Client: My target is PTS lactose/cellobiose transporter subunit IIA from Lentilactobacillus, and my binder is a nanobody.

Target: MKDAELNQISMTMLSQAGKAKKNIQEALVVMEQSEADADRVAEYLGNAHEALVEAHKAQNRAIKHSDTLTYSLLFTHAQDTLMNTEEGLFLVQHFIKIINNKLK

Starting design: QVQLQESGGGLVQAGGSLRLTCALSERTDSIFRLGWFRQPPGKEREFVASLYPIYGLTHYTDSVKGRFTISRDNAENTLYLQMNSLKTEDTAVYYCAAQLRPRGADPNNVDYWGQGTQVTVSS

Predicted structure:
């Protein structure tokens, strides 16, 4: 895999993870309101999920060639960012369900 | 392809209750947004209630809040609408709906519709 292609993959992953983080933040902001609009919250969290799907498609293009990949700090950073964003979405998703089932 | 089939409609007196059932061809947890819509006589189809299985979130149009409850049974692949304190204004054909993609709540984003069940509320 060429270094330019891996850099493009890495930037796509970072861009999509950033989009996901922003949408998660927007969903949390809506939920901080006393009467949160469930349609808006769900739309933001759905947008975050879709962005992570796109990031994983990009990551998979690099992982296909894992035996021939050279080390890339940018790609390593992109993978770390993607993984922490996924954990954030996972926790928020479960917290919402817990709150709605146990604390309403 | 998700198949949806409503049942439970009928004639009921004002103040009464009905429970609508929507049978799905797959698990409710695989659907991003489940919903009920209705079309009153001579009017456009309108939103009634929605449920997001992943988040456990629900949303209701103002005119049915406190009277209608949307729920689901994932093991039975079933969506419900419990309708209490029915009013003549609730008379409509009720449709269940499934939206697979995380888009806005616009009815045009619904991917699959049921065929509808008639609810008639008499005074």
């Amino acid at each position: 895999m060429k270094d330019a292609e891996l850099n493009q993959i890495s930037m796509t992953m970072l861009s999509q993870a950033g989009k996901a983080k922003k949408n998660i933040q927007e969903a949390l902001v809506v939920m901080e309101q006393s009467e949160a609009d469930a349609d808006r919250v769900a739309e933001y969290l759905g947008n975050a999920h879709e962005a992570l799907v796109e990031a994983h498609k990009a990551q998979n293009r690099a992982i296909k060639h894992s035996d021939t990949l050279t080390y890339s700090l940018l790609f390593t950073h992109a993978q770390d960012t993607l993984m922490n964003t996924e954990e954030g979405l996972f926790l928020v998703q479960h917290f919402i369900k817990i709150i709605n089932n146990k604390l309403k | 392809q998700v198949q949806l089939q409503e049942s439970g409609g009928g004639l009921v007196q004002a103040g009464g209750s009905l429970r609508l059932t929507c049978a799905l061809s797959e698990r409710t947890d695989s659907i991003f947004r489940l919903g009920w819509f209705r079309q009153p006589p001579g009017k456009e189809r309108e939103f009634v209630a929605s449920l997001y299985p992943i988040y456990g979130l629900t949303h209701y149009t103002d005119s049915v809040k406190g009277r209608f409850t949307i729920s689901r049974d994932n093991a039975e692949n079933t969506l419900y609408l419990q309708m209490n304190s029915l009013k003549t204004e609730d008379t409509a054909v009720y449709y269940c709906a499934a939206q697979l993609r995380p888009r806005g709540a616009d009815p045009n984003n619904v991917d699959y519709w049921g065929q509808g069940t008639q609810v008639t509320v008499s005074s």

How does it sit?

Consultant: All structures and outcomes here are computed predictions, not measurements. Numbering runs sequentially along each chain, not by an antibody scheme.

The nanobody lies against target helices, mainly through its CDR2 loop. Binder Y52, I54, Y55 and L57 cover a patch that includes target A38, V41, A42, L45, Q93 and I96. Target D39 forms hydrogen bonds with binder S50 and Y52 and a salt bridge with R33. From CDR3, P102 rests on target G46 and E50.

Client: Could Y55->M with L57->Y boost predicted affinity?

Consultant: No, it is predicted to reduce binding sharply, and no reliable pose emerges. In the parent sequence, Y55 covers target A42, L45 and Q93, while L57 nestles against target A38, V41 and I96. Trading a flat ring for a flexible chain, and leucine for a bulkier ring, may spoil that fit.

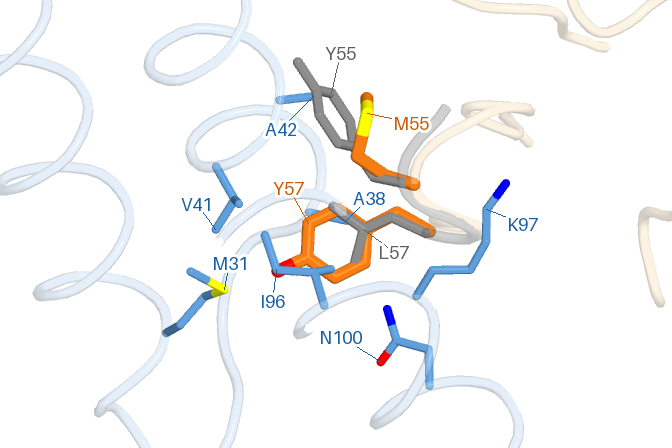
Y55->M and L57->Y overlaid on the earlier pose near target V41, A42 and I96, with old side chains gray, new ones orange and target residues blue. Only one of the repeated predictions is pictured each time, with dashes for its possible hydrogen bonds; a bond that most other predictions lack is treated as absent in the text.

Client: Is the Y52->T, G104->Q mutant predicted to strengthen or weaken binding?

Consultant: Predicted to weaken it greatly, with no dependable placement. Y52 hydrogen-bonds to target D39 and lies against A42, and threonine is probably too short to do both. G104, in CDR3, only grazes target E43, but either replacement could contribute.

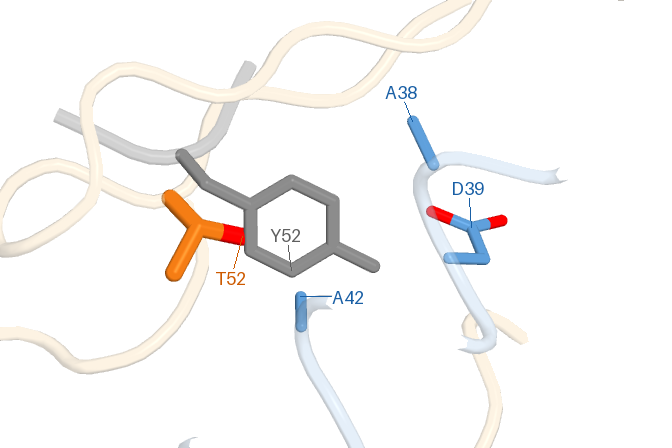
Y52->T beside target A38, D39 and A42.

Client: Would you expect I54->Y with T58->Q to loosen the hold?

Consultant: Yes, the predicted hold loosens. Y54 keeps isoleucine's contact with target Q93 and adds K97, while binder position 58 still just brushes target A38. Binder F32 loses target G46, so the larger ring may shift the fit, though the contacts give no clear cause.

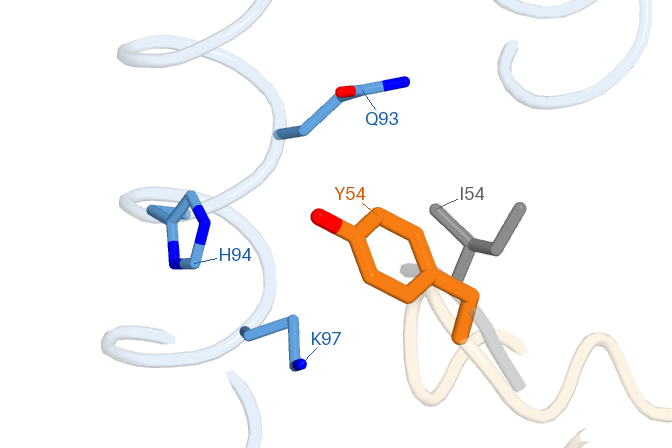
I54->Y near target Q93, H94 and K97.

Client: Is Y52->H with Y55->F favourable or unfavourable?

Consultant: Strongly unfavourable in the prediction, which finds no settled pose. Both positions keep rings, but histidine may not reach target D39 as tyrosine does, and phenylalanine lacks Y55's hydroxyl. Aromatic character alone seems insufficient for this pair.

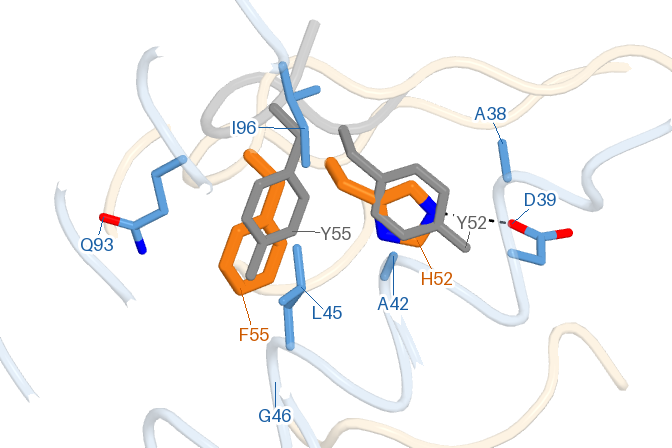
Y52->H and Y55->F near target D39, A42, L45 and Q93.

Client: Could P53->E with Q99->T improve predicted binding?

Consultant: No, it is expected to reduce binding. P53's backbone hydrogen-bonds to target K97, whereas E53 hardly meets that lysine despite its opposite charge. Binder A105 also loses target D39. Position 99, in CDR3, has no lasting target contact either way. Proline may be holding CDR2 in shape.

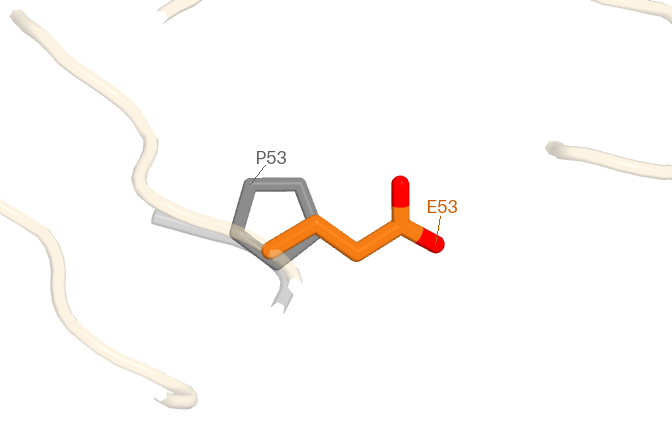
P53->E, with no target residue near enough to draw.

Client: Should P53->E with Q99->G strengthen or weaken it?

Consultant: It is predicted to weaken it severely, leaving no trustworthy pose. Only position 99 differs from the previous mutant, so it seems to matter even without touching the target. Glycine may make the base of CDR3 too flexible.

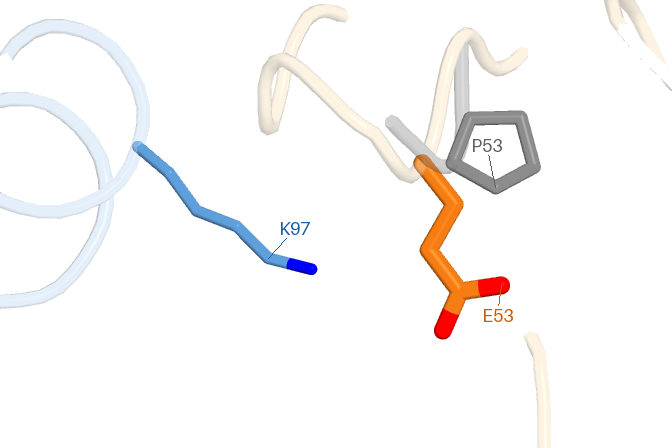
P53->E near target K97.

Client: Would I54->M with Y55->R loosen the grip?

Consultant: Yes, the modelled grip loosens drastically, and the pose is unresolved. Both original residues lean on target Q93. Methionine stays nonpolar, but arginine brings a charge to where Y55 covers target A42 and L45, a plausible mismatch.

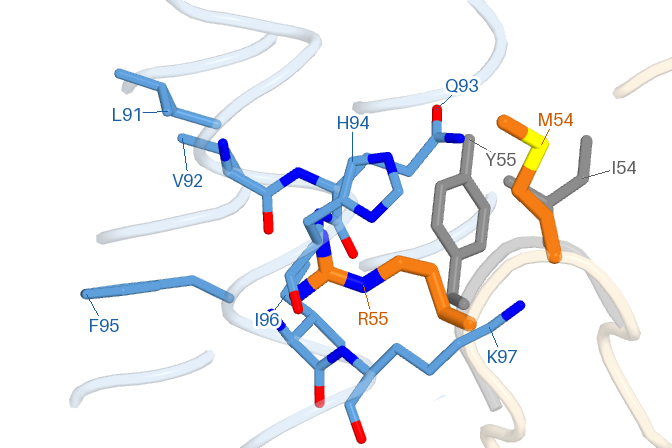
I54->M and Y55->R overlaid on the earlier pose near target Q93, I96 and K97.

Client: State whether L57->W with P102->I is favourable.

Consultant: It is predicted to be very unfavourable, with no convincing placement. Tryptophan may be too large for L57's spot among target A38, V41 and I96. Isoleucine, meanwhile, removes the rigid proline that sits on target G46 and E50.

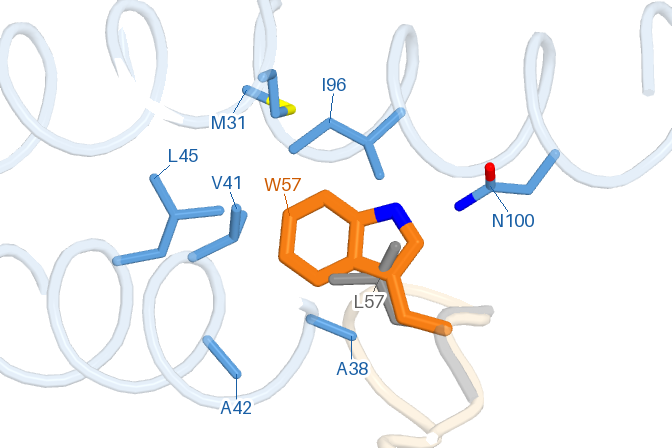
L57->W overlaid on the earlier pose near target A38, V41 and I96.

Client: Could P53->G with T58->S raise the computed affinity?

Consultant: No, the computed affinity falls steeply, and no pose is credible. T58 only skims target A38. Glycine could still make P53's backbone bond to target K97, but its flexibility may unsettle the loop.

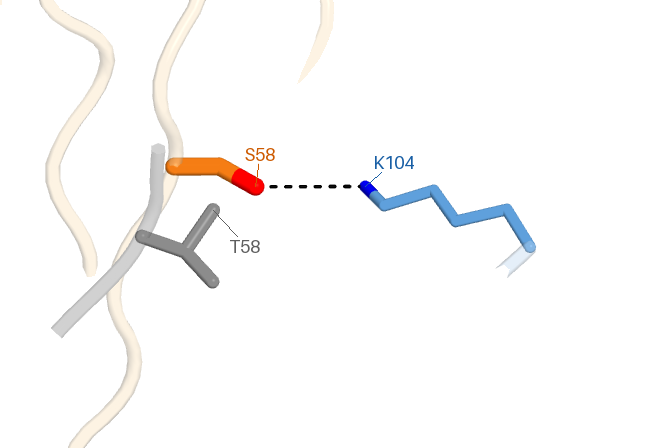
T58->S near target K104.

Client: Is S50->P with Y55->I expected to strengthen or weaken binding?

Consultant: Expected to weaken it greatly, without a reliable pose. Proline removes the hydroxyl that bonds to target D39 and may distort the strand leading into CDR2. Isoleucine probably cannot span target A42, L45 and Q93 as tyrosine does.

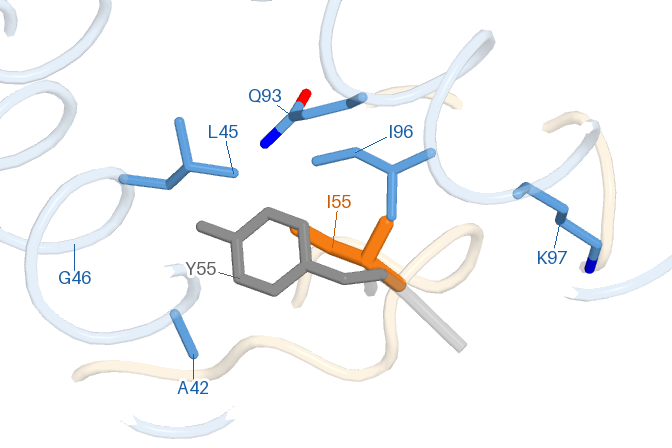
Y55->I near target A42, L45 and Q93.

Client: Would you expect I54->K with N108->D to loosen the hold?

Consultant: No, the predicted hold tightens, and this mutant becomes the parent sequence. The contacts do not explain why. Where I54 rests on target Q93, K54 only brushes Q93 and K97, and binder F32 loses target G46. Position 108, in CDR3, stays off the target. Neither replacement can be credited alone.

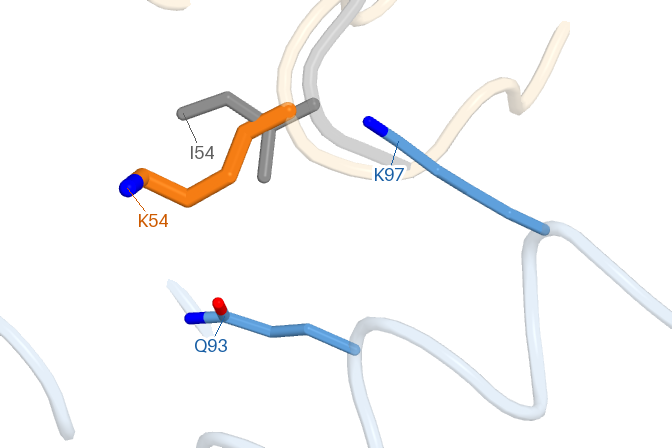
I54->K beside target Q93 and K97.

Client: Is F32->L with P102->A favourable or unfavourable?

Consultant: Highly unfavourable, by prediction. F32, in CDR1, lies on target A42, and P102 on target G46 and E50, but neither smaller replacement keeps a steady contact. Binder Y55 also loses a hydrogen bond it makes to the target's G46 backbone in the current parent sequence. Both rings probably help seat the binder.

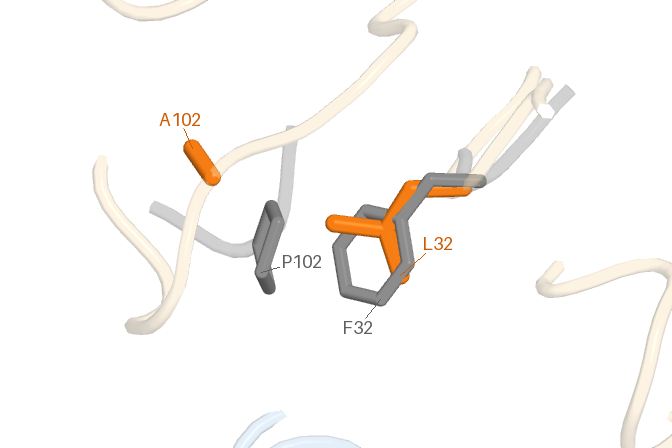
F32->L and P102->A, with the old binder overlaid on the new pose and no target residue near enough to draw.

Client: Could S50->N with Y55->R boost modelled binding?

Consultant: No, it is predicted to cut binding sharply, leaving the placement uncertain. S50 now only grazes target D39, so the likelier cost is Y55's flat cover over target L45 and its bond to G46.

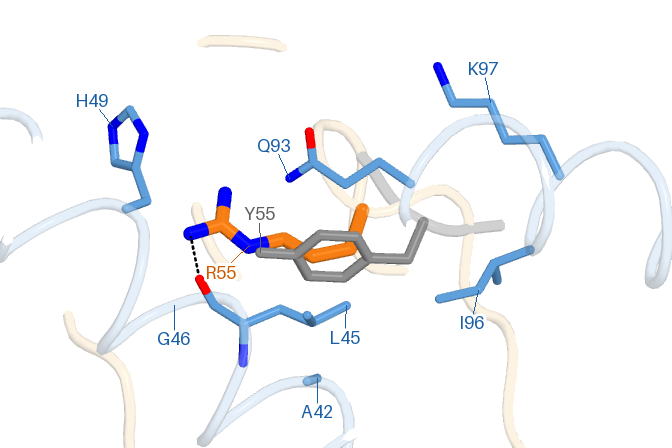
Y55->R near target L45, G46 and Q93.

Client: Is P53->G with Y55->E predicted to strengthen or weaken it?

Consultant: Predicted to weaken it greatly, with no settled pose. P53 hardly touches target K97 in this parent sequence, so its role may be structural. Glutamate seems poorly suited to Y55's nonpolar footing on target A42 and L45.

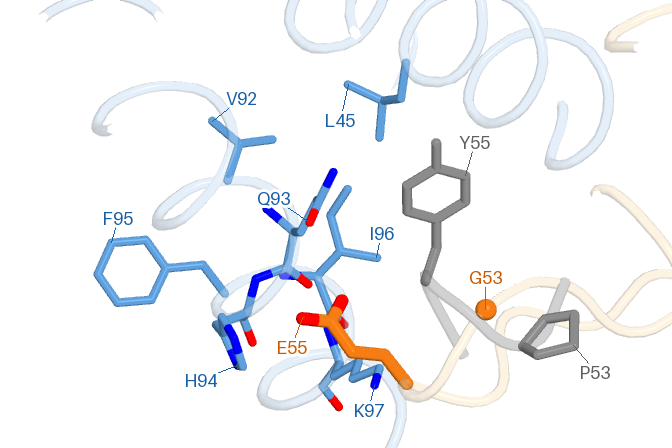
P53->G and Y55->E overlaid on the earlier pose near target L45, Q93 and K97.

Client: Would S50->Y with L57->Y loosen the grip?

Consultant: Yes, the computed grip is far looser, and no pose is dependable. A large ring may crowd S50's place beside target D39, and another may overfill L57's niche among target A38, V41, A42 and I96.

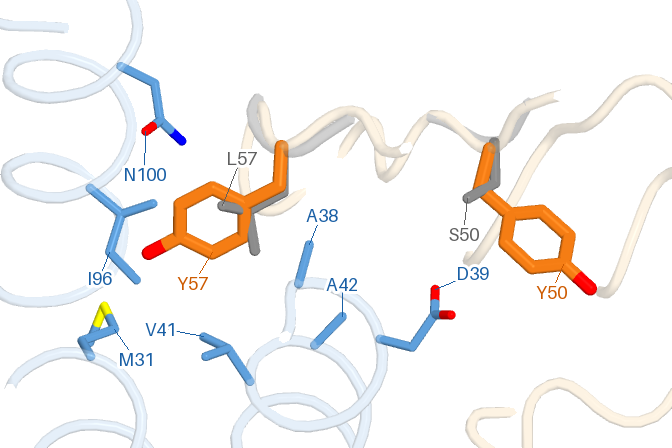
S50->Y and L57->Y overlaid on the earlier pose near target D39, V41 and I96.

Client: State whether G104->R with A105->L is favourable.

Consultant: It is predicted to be favourable, and both replacements join the parent sequence. Where A105 rests on target D39, L105 makes a backbone hydrogen bond to target E43. R104, like glycine, only skims E43. Binder R33 gains a salt bridge with E43, F32 settles against it, and H59 hydrogen-bonds to target D39. The pair seems to improve how the binder meets these acids.

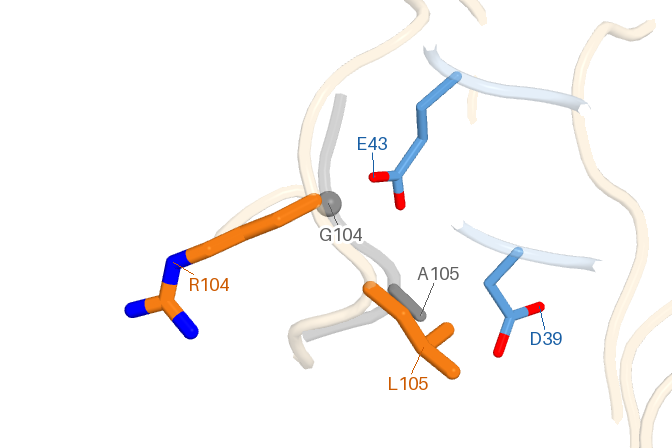
G104->R and A105->L near target D39 and E43.

Client: Could R33->G with R104->T raise predicted affinity?

Consultant: No, it is expected to lower it. T104 gains hydrogen bonds to target E43, but G33 has no steady contact, so the salt bridge disappears, as does binder F32's contact with E43. Removing two positive charges beside an acidic patch probably outweighs the new bonds.

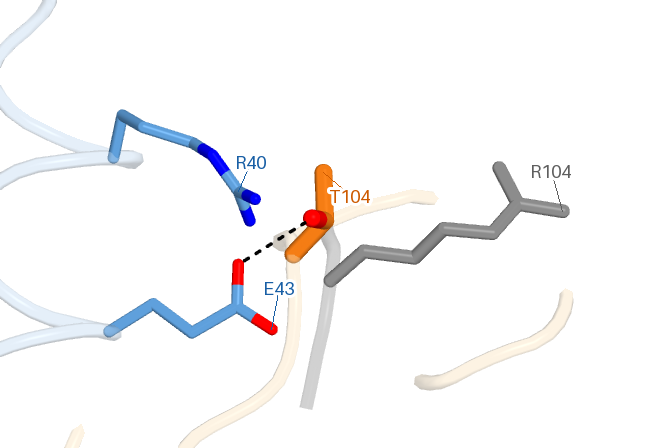
R104->T near target R40 and E43.

Client: Should Y52->F with Y55->L strengthen or weaken binding?

Consultant: It is predicted to weaken it severely, with no credible pose. Both replacements stay hydrophobic, but neither side chain can hydrogen-bond to target D39 or the G46 backbone. That suggests the tyrosines supply more than nonpolar surface.

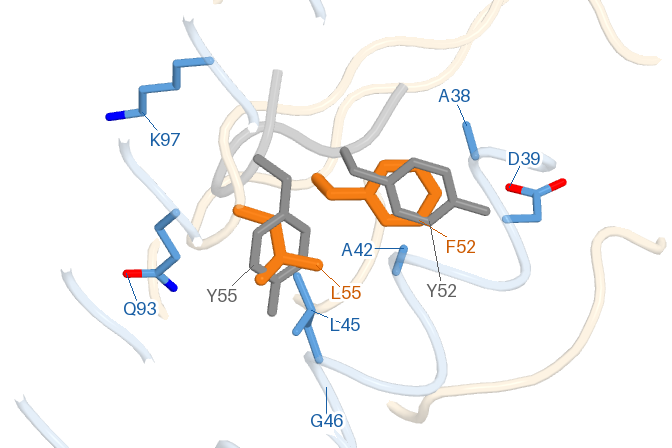
Y52->F and Y55->L near target D39, L45 and G46.

Client: Would you expect P53->A with L57->E to loosen the hold?

Consultant: Yes, the predicted hold loosens greatly, and the pose is unresolved. Alanine gives up proline's stiffness. Glutamate would press a charge against nonpolar target A38, V41 and I96, probably at a cost.

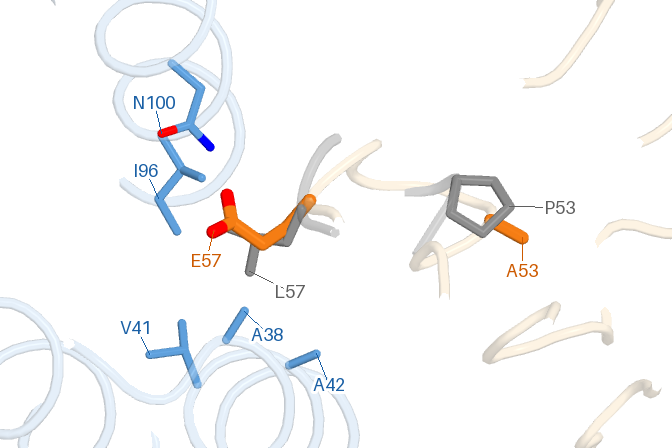
P53->A and L57->E overlaid on the earlier pose near target A38, V41 and I96.

Client: Which design comes out best?

Consultant: The one carrying I54->K, G104->R, A105->L and N108->D. Its predicted binding is far better than the starting design's, though its modelled interface is only moderately certain.

Final design: QVQLQESGGGLVQAGGSLRLTCALSERTDSIFRLGWFRQPPGKEREFVASLYPKYGLTHYTDSVKGRFTISRDNAENTLYLQMNSLKTEDTAVYYCAAQLRPRRLDPDNVDYWGQGTQVTVSS

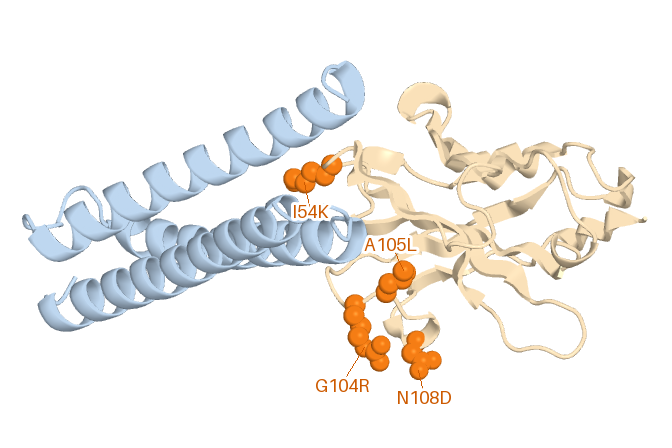
The final complex, with the target pale blue, the binder pale orange and side chains that differ from the start as orange spheres.

Client: What does this target want from a binder?

Consultant: The predictions favor keeping the CDR2 core: Y52 bonding to target D39, Y55 covering target A42, L45 and Q93 while bonding to G46, a compact nonpolar L57 against target A38, V41 and I96, and a rigid P53. Binder F32 and P102 supply rings that lie against the helix carrying target A42 and G46.

They also favor polar partners for the target's acids: binder S50 and H59 for D39, R33 and the L105 backbone for E43, and R101 for E50. The room for improvement appears around this core, in the pairs K54 with D108 and R104 with L105.

They disfavor losing either tyrosine, adding bulk or charge at binder position 57, enlarging S50, replacing the prolines at 53 and 102, and removing the arginines near target E43. Every mutant changes two residues, so these preferences at single positions remain inferences.